# Antibody recognition of a DUF982 domain-containing protein

The antibody covers a mixed surface on its target, a DUF982 domain-containing protein: helices bearing acidic and aromatic side chains, strands with hydrophobic residues, and a long loop rich in basic residues.

Target: MNIPEIPFRVPVRARLLNGLDHSFLSVYDALDFLEYEWPSRRGERYEQALHHCRAALNNLAPVELAREAFISACLEAGMPLTVEQAPLAGRVRVKGHPPPPSTS

Starting antibody Fv: VH: EVQLVQSGAEVKKPGSSVKVSCKASGGTFSNAAYSWVRQAPGQGLEWMGVINLIDDFTNYAQKFQGRVTITADESTSTAYMELSSLRSEDTAVYYCARDPEGDEYVNQLAYWGQGTLVTVSS VL: NFMLTQPHSVSESPGKTVTISCTRSSGPIFRVSVQWYQQRPGSAPTTVIYDDDKRPSGVPDRFSGSIDSSSNSASLTISGLKTEDEADYYCQSGSQYTRTLVFGGGTKLTVL

A model of the two together, with the target as the first chain:
């Protein structure tokens, strides 16, 4: 059984430190980036984003709180939000597998 | 049926540049991404970069950043890869490959050119 | 930044089954699809599996792909081996954050 992605009502689109724009469509997408690709593993907003995204994935916190915490972490890390562009038809795919375990 | 036909083999001296062409036929050129992949003799496949015509971006593997330029000419349905400052280690077969989806999550290189041997020798 | 690790070579007799593994060093294997390519000597690669477990038209159903999240690996399984299956096999995945592709090191399949 796959863990639900927990979609954001509105995707979070950010300019990553490598200069590429990326759209985060769900709590799971945000958590995957926080766990495996985050440029700094430090900061109050980073740790809050981890907590709120993990809680939201387990239905213990609101998705909107996780979204706001993730945005705040992106800004703290120097990854500004970018304007959401028109969605590319049929292009974005979401894989529904459980998130890997991380430190408690 | 999509076909990719590449330019012929080349022999180059160290320090020079090579530009390999990849002409697509049998489909809509601009509804895809085109990757370049090389293979040194007896070695594995190595991804070099992509031109994505669906969302108009180009990206390169870090190893080739600064030496590779990937372009496309929509009027001739041709993708190009130029590799500069050639070294003997660049001797390889260079393939173009078409990804009809150009997706961050699924990147099937569904169609491949026949390959272009580039030999770099002094 | 990640690597895909494959065994250097595998061998098996005609009619038997072989499995080739592909292990991802960082990040979950299941988030970005895995493709498998067959390359015969002197030829360009061709797809035998895409999107983890899908076969292109013309690829026989004795080729199958799978994902194992617990070992963080993908597998290509070829049953009913034929001598024409002797080739190099590559897995390929990528990073959705850098939009780069990564190939495994390749596996030489020998059919004895």
């Amino acid at each position: 059984m796959n863990i639900p992605e927990i979609p954001f009502r509105v995707p979070v689109r950010a300019r990553l430190l490598n200069g590429l724009d990326h759209s985060f469509l769900s709590v799971y997408d945000a958590l995957d980036f926080l766990e495996y690709e985050w440029p700094s593993r430090r900061g109050e907003r980073y740790e809050q984003a981890l907590h709120h995204c993990r809680a939201a994935l387990n239905n213990l916190a609101p998705v909107e709180l996780a979204r706001e915490a993730f945005i705040s972490a992106c800004l703290e890390a120097g990854m500004p939000l970018t304007v959401e562009q028109a969605p590319l038809a049929g292009r974005v795919r979401v894989k529904g597998h459980p998130p890997p375990p991380s430190t408690s | 049926e999509v076909q990719l036909v590449q330019s012929g083999a080349e022999v180059k001296k160290p320090g020079s540049s090579v530009k390999v062409s990849c002409k697509a036929s049998g489909g809509t050129f601009s509804n895809a991404a085109y990757s370049w992949v090389r293979q040194a003799p007896g070695q594995g496949l190595e991804w070099m970069g992509v031109i994505n015509l669906i969302d108009d971006f180009t990206n390169y593997a870090q190893k080739f950043q600064g030496r590779v330029t990937i372009t496309a000419d929509e009027s001739t349905s041709t993708a190009y890869m130029e590799l500069s400052s050639l070294r003997s280690e660049d001797t390889a077969v260079y393939y173009c490959a078409r990804d009809p989806e150009g997706d961050e999550y699924v990147n099937q290189l569904a169609y491949w050119g026949q390959g272009t041997l580039v030999t770099v020798s002094s | 930044n990640f690597m895909l690790t494959q065994p250097h070579s595998v061998s098996e007799s005609p009619g038997k089954t072989v499995t080739i593994s592909c292990t991802r060093s960082s990040g979950p294997i299941f988030r970005v699809s895995v493709q498998w390519y067959q390359q015969r000597p002197g030829s360009a690669p061709t797809t035998v599996i895409y999107d983890d477990d899908k076969r292109p038209s013309g690829v026989p159903d004795r080729f199958s792909g799978s994902i194992d999240s617990s070992s963080n690996s993908a597998s290509l399984t070829i049953s009913g081996l034929k001598t024409e299956d002797e080739a190099d096999y590559y897995c390929q995945s990528g990073s959705q954050y850098t939009r780069t592709l990564v190939f495994g090191g390749g596996t030489k399949l020998t059919v004895l």

Every structure and outcome here is computed, and none is measured. The prefixes H: and L: mark the antibody's heavy and light chains, and unprefixed residues belong to the target. Numbering is sequential along each chain. Each step modifies the reference, the best design so far, and is compared with it.

## Step 1: H:glutamate 101 to asparagine

H:Glu101 forms a salt bridge with Arg93. With asparagine, the design ranks lower and is set aside. No reliable binding pose emerges, possibly because a shorter, neutral amide cannot replace the charge pair.

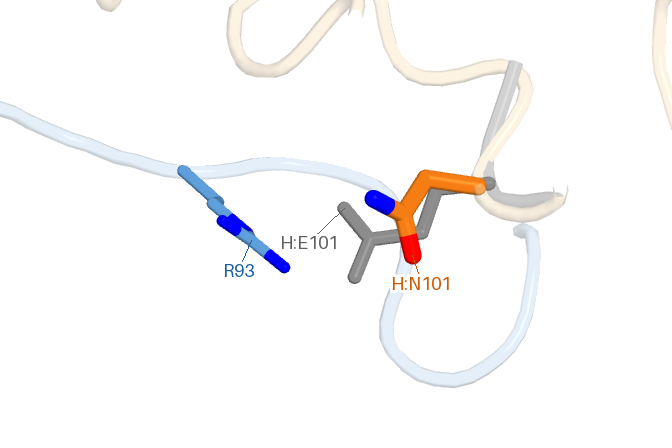
H:glutamate 101 (gray) to asparagine (orange), overlaid on the reference pose beside the target's Arg93 (blue). Only one of the repeated predictions is pictured each time, with dashes for its possible hydrogen bonds; the text goes by what most predictions agree on, which may be fewer bonds.

## Step 2: L:proline 28 to tyrosine and L:arginine 31 to aspartate

L:Pro28 rests against Tyr36. L:Arg31 pairs with Glu5 and Asp29, touches Tyr28 and hydrogen-bonds to the Lys95 backbone. The predicted loss is large, and the pose becomes uncertain. Aspartate probably repels the arginine's acidic partners, although the tyrosine may also contribute.

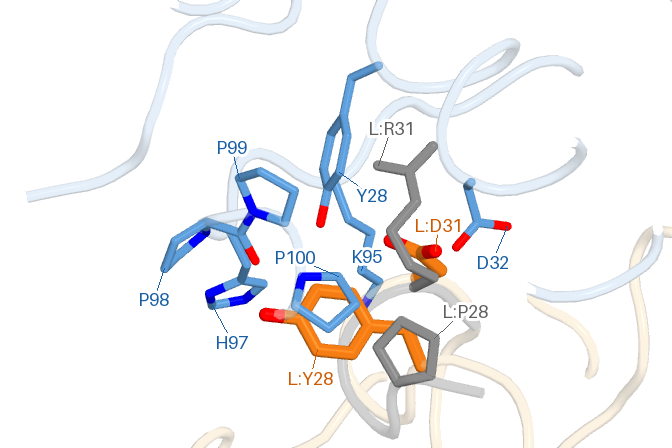
L:Tyr28 and L:Asp31, overlaid on the reference pose near Tyr28, Asp32 and Lys95.

## Step 3: L:phenylalanine 30 to serine

L:Phe30 lies against Tyr28, His97 and Pro98. Serine makes the modelled interaction much weaker, with no dependable pose. The starting design seems to rely on ring packing that a small polar group cannot supply.

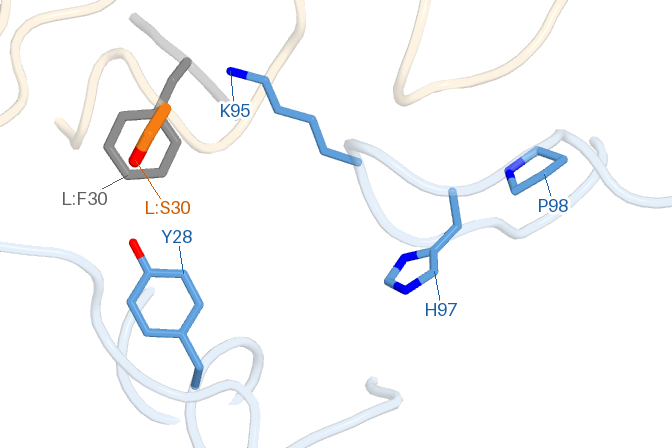
L:phenylalanine 30 to serine, with Tyr28, His97 and Pro98.

## Step 4: H:asparagine 59 to valine and L:tyrosine 97 to leucine

H:Asn59 only grazes Leu20. L:Tyr97 nestles among Leu16, His22, Phe33 and Glu37, hydrogen-bonding to Asp32, the Phe33 backbone and, through its own backbone, Asn18. The pair is predicted to be strongly deleterious. The complex is poorly defined, plausibly because leucine lacks both ring and hydroxyl, though neither substitution is tested alone.

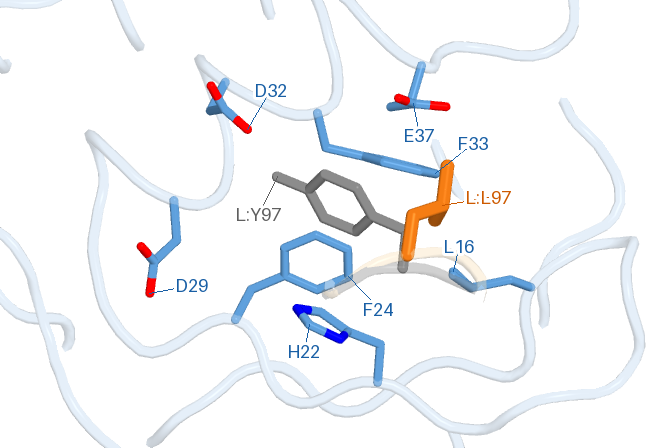
L:tyrosine 97 to leucine, overlaid on the reference pose near His22, Asp32 and Phe33.

## Step 5: L:serine 33 to aspartate

L:Ser33 makes marginal contact with Lys95. Aspartate brings a large predicted gain and becomes part of the reference. Its carboxylate bridges Arg93 and Lys95, which probably helps anchor the basic loop. H:Tyr105 and H:Val106 gain contacts along that loop, while L:Arg31 loses its bridge to Glu5.

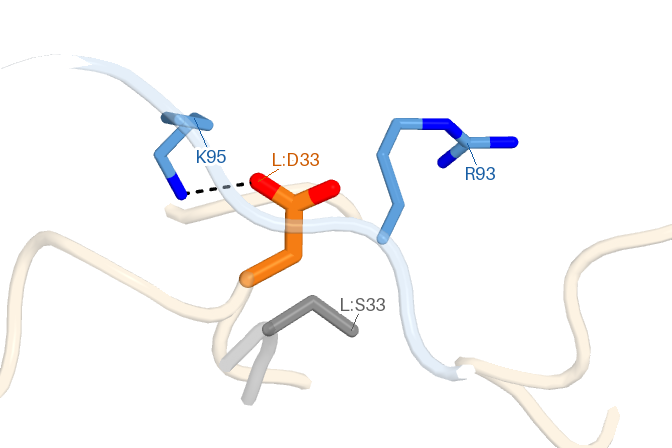
L:serine 33 to aspartate, with Arg93 and Lys95.

## Step 6: H:aspartate 55 to glutamate

H:Asp55 sits against Ala89. Lengthening it is expected to reduce affinity. Glutamate finds no lasting partner, the pose shifts, and H:Phe57 leaves Ala89 and Gly90. Since the charge is unchanged, fit is the likelier cause.

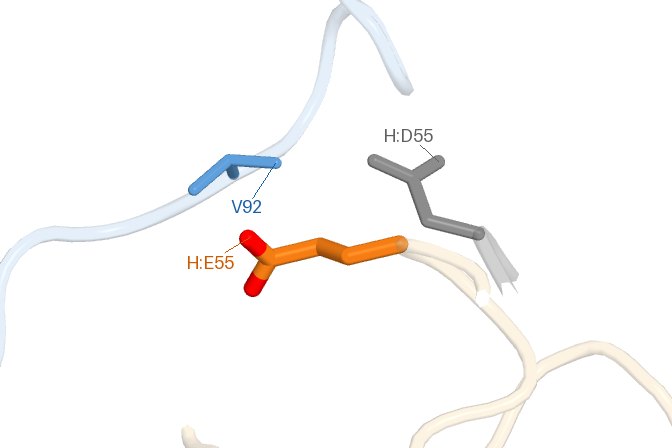
H:aspartate 55 to glutamate near Val92, with the reference overlaid on the new pose.

## Step 7: H:valine 106 to isoleucine and L:serine 26 to arginine

H:Val106 touches Gly90 and shares a backbone hydrogen bond with Arg91, while L:Ser26 brushes Tyr36. The pair is predicted to be neutral, so the reference stands. Isoleucine keeps valine's contacts and adds Val92. Arginine bonds to the Tyr36 backbone but approaches Arg41, whose like charge may offset the new contacts.

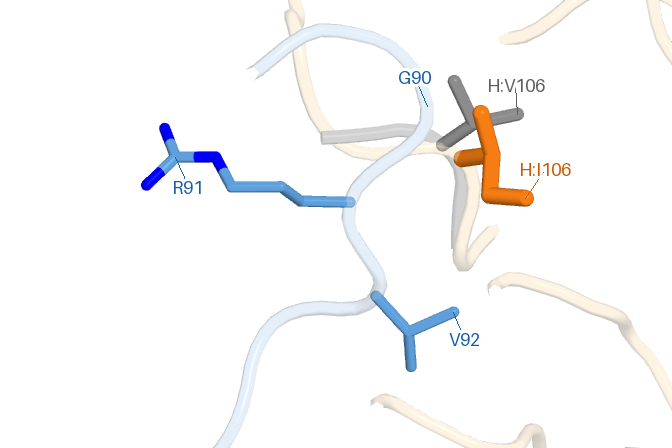
H:valine 106 to isoleucine, with Gly90, Arg91 and Val92.

## Step 8: H:tyrosine 105 to threonine and L:tyrosine 97 to glycine

H:Tyr105 lies along Arg91 and Arg93, and L:Tyr97 spans the strand and helix residues around Phe33. The variant ranks far lower and cannot be placed reliably. Removing both rings presumably strips packing from two separate patches, in unknown proportions.

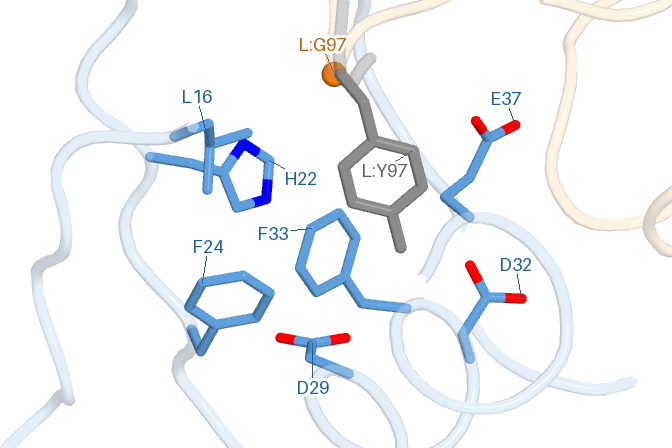
L:tyrosine 97 to glycine, overlaid on the reference pose near Leu16, His22 and Phe33.

## Step 9: H:aspartate 55 to serine and L:phenylalanine 30 to serine

H:Asp55 contacts Ala89. L:Phe30 now covers Gly96, His97 and Pro98, with its backbone bonded to Lys95. A large predicted loss follows. Neither serine holds a contact, and in the shifted pose H:Phe57 and H:Asp103 also lose loop contacts, suggesting a looser grip on that segment.

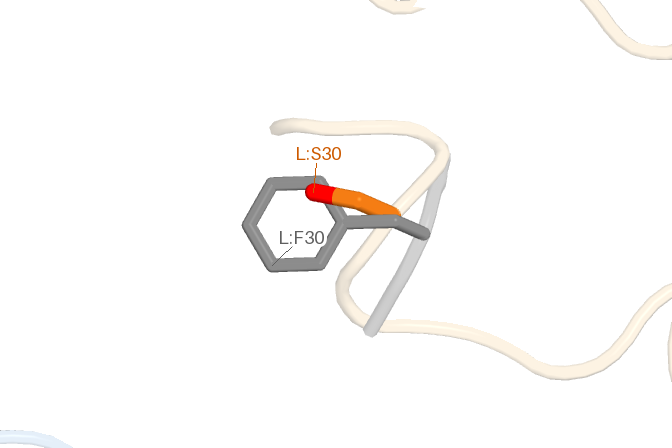
L:phenylalanine 30 to serine, with the reference overlaid on the new pose and no target residue near enough to draw.

## Step 10: H:phenylalanine 57 to tryptophan and L:aspartate 52 to tryptophan

H:Phe57 meets Leu20, Ala89 and Gly90, while L:Asp52 pairs with Lys95. The modelled interaction gets weaker. As the pose moves, H:Trp57 retains only Leu20, L:Trp52 leans on His97, and H:Tyr105 leaves Arg91 and Arg93. Added bulk apparently fails to compensate for the lost salt bridge and loop packing.

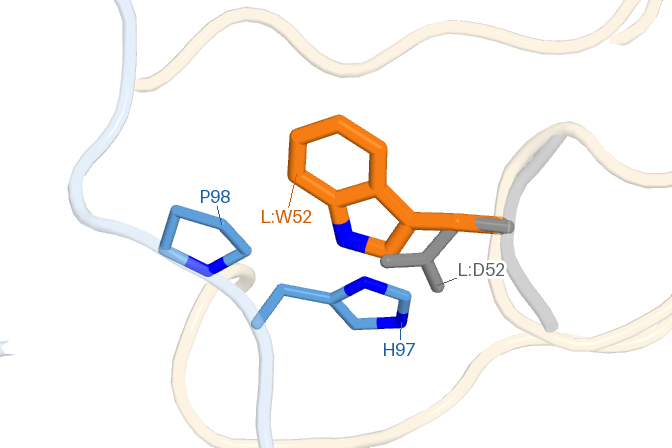
L:aspartate 52 to tryptophan near His97 and Pro98, with the reference overlaid on the new pose.

## Step 11: H:aspartate 55 to glycine and L:aspartate 33 to lysine

H:Asp55 touches Ala89, and L:Asp33 bridges Arg93 and Lys95. This combination is predicted to be deleterious. The antibody adopts a different pose in which neither new residue engages steadily. Lysine is probably repelled by the basic loop, though glycine may share responsibility.

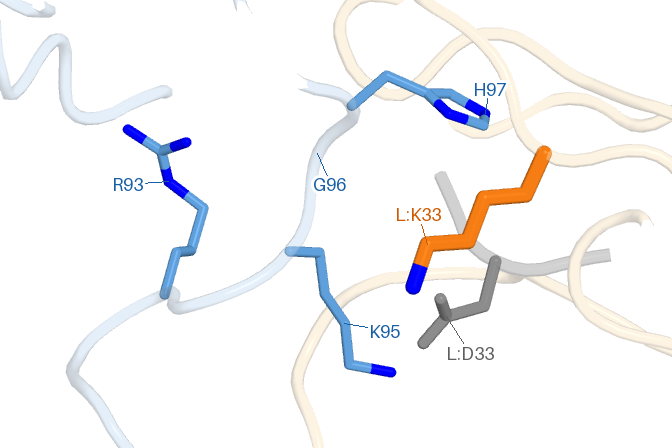
L:aspartate 33 to lysine, with Arg93 and Lys95.

## Step 12: L:tyrosine 97 to phenylalanine and L:arginine 99 to threonine

L:Tyr97 hydrogen-bonds to Asp32 and the Phe33 backbone. L:Arg99 lies over Leu20 and Gly90 and bonds to the backbones of Asp21 and Ala89. The substitutions are expected to reduce affinity sharply, and no convincing pose remains. Losing the tyrosine's hydroxyl, the arginine's reach, or both could explain this.

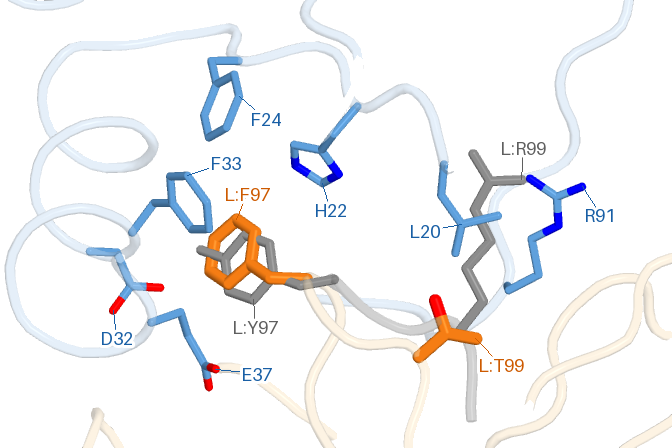
The substituted L:Phe97 and L:Thr99, with Leu20, Asp32 and Phe33.

## Step 13: L:serine 95 to asparagine

L:Ser95 scarcely reaches Val92. Asparagine ranks higher and is carried forward. Its longer side chain hydrogen-bonds to Glu37, which appears to outweigh losing the H:Asp103 bridge to Arg93 and the L:Gln96 contact with His22.

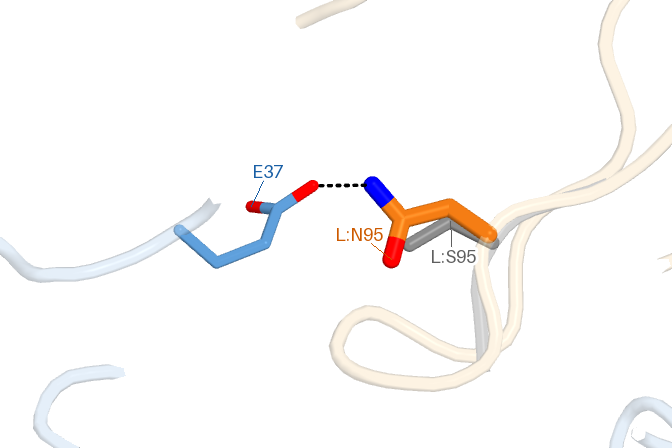
L:serine 95 to asparagine, with Glu37.

## Step 14: L:arginine 31 to lysine

In this reference, L:Arg31 pairs with Glu5 and Asp29, touches Tyr28 and Val94, and bonds to the Lys95 backbone through both side chain and backbone. Lysine gives a predicted loss. It drops the Glu5 bridge and the side-chain bond to Lys95, suggesting that arginine's branched guanidinium serves more partners than a single amine can.

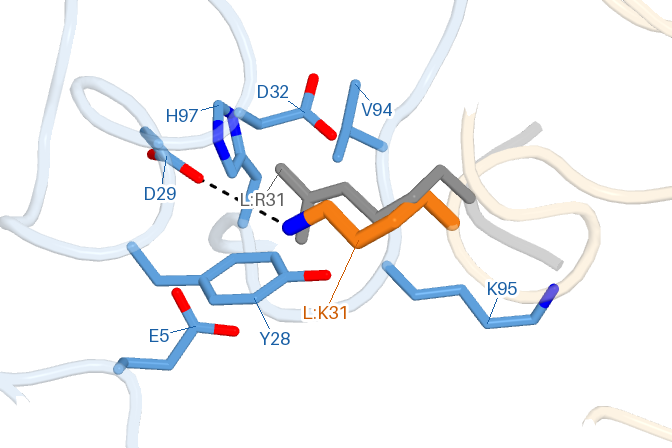
L:arginine 31 to lysine, with Glu5, Asp29 and Lys95.

## Step 15: H:aspartate 103 to serine

H:Asp103 now only skims Arg93. With serine, the modelled interaction is essentially unchanged, and the reference is retained. Serine makes no persistent contact, but there was apparently little to lose.

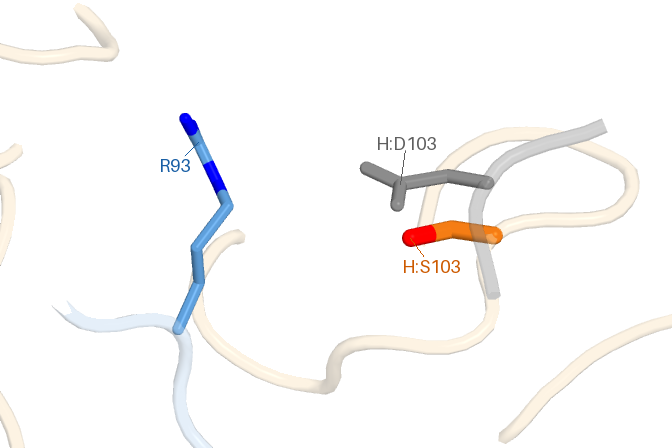
H:aspartate 103 to serine, with Arg93.

## Step 16: L:arginine 31 to tryptophan

L:Arg31 links Glu5 and Asp29 to the loop at Lys95. Tryptophan ranks far lower and leaves the pose unresolved. A bulky, neutral indole cannot form salt bridges and probably fits this acidic site poorly.

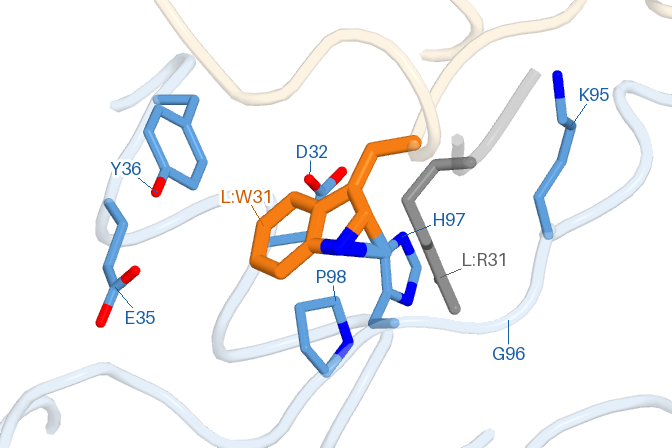
L:arginine 31 to tryptophan, with Asp32, Tyr36 and Lys95.

## Step 17: H:valine 106 to glutamine and L:phenylalanine 30 to serine

H:Val106 contacts Gly90 and the Arg91 backbone, while L:Phe30 now makes only a backbone hydrogen bond to Lys95. Together the substitutions are predicted to be beneficial, and both are kept.

Those contacts survive, and glutamine adds a hydrogen bond to the Gly90 backbone. Packing grows at His22, Phe24 and Pro100, although L:Asp33 loses its bridge to Lys95. Serine may be tolerated because, unlike in steps 3 and 9, the ring it replaces no longer rests on the target. Neither substitution can be credited alone.

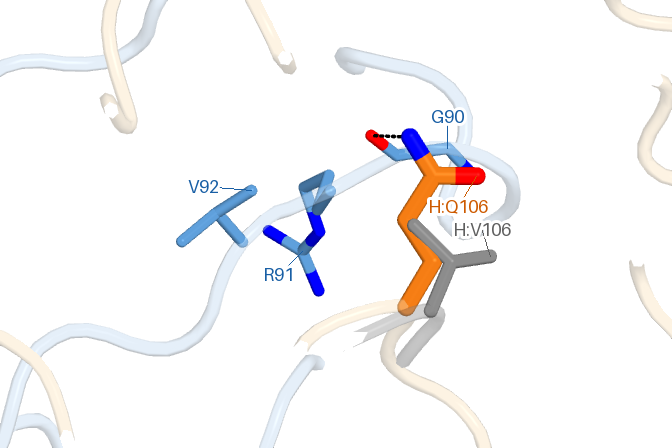
H:valine 106 to glutamine, with Gly90, Arg91 and Val92.

## The resulting design

The step 17 variant is the best overall and ranks far above the start. It carries L:serine 33 to aspartate, L:serine 95 to asparagine, L:phenylalanine 30 to serine and H:valine 106 to glutamine.

Final antibody Fv: VH: EVQLVQSGAEVKKPGSSVKVSCKASGGTFSNAAYSWVRQAPGQGLEWMGVINLIDDFTNYAQKFQGRVTITADESTSTAYMELSSLRSEDTAVYYCARDPEGDEYQNQLAYWGQGTLVTVSS VL: NFMLTQPHSVSESPGKTVTISCTRSSGPISRVDVQWYQQRPGSAPTTVIYDDDKRPSGVPDRFSGSIDSSSNSASLTISGLKTEDEADYYCQSGNQYTRTLVFGGGTKLTVL

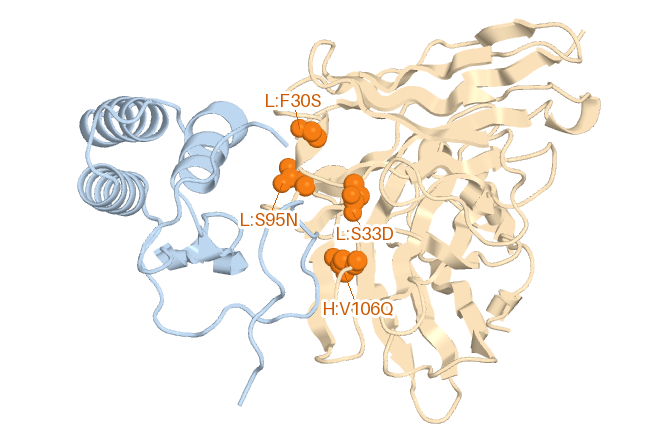
The final complex, with the target pale blue, the antibody pale orange and the substituted side chains as orange spheres.

## What this target wants from a binder

The predictions favor charge matched to each patch. Acidic side chains at L:33, L:51 and L:52 face Arg93 and Lys95, while arginine at L:31 meets Glu5 and Asp29. Asparagine at L:95 supplies a hydrogen bond to Glu37.

Paired substitutions give less direct support for tyrosine at L:97 against the strands and helices, and for L:Arg99, H:Phe57, H:Tyr105 and H:Gln106 along the loop. Aspartate is preferred over glutamate at H:55. Position L:30 appears to need its ring only when that ring touches the target.

The predictions disfavor replacing L:Arg31, even with lysine. Variants that trim L:Tyr97, reverse the charge at L:33 or put tryptophans at both H:57 and L:52 also rank lower. Extra contacts alone do not ensure a predicted gain, so each substitution is best judged in the design that will carry it.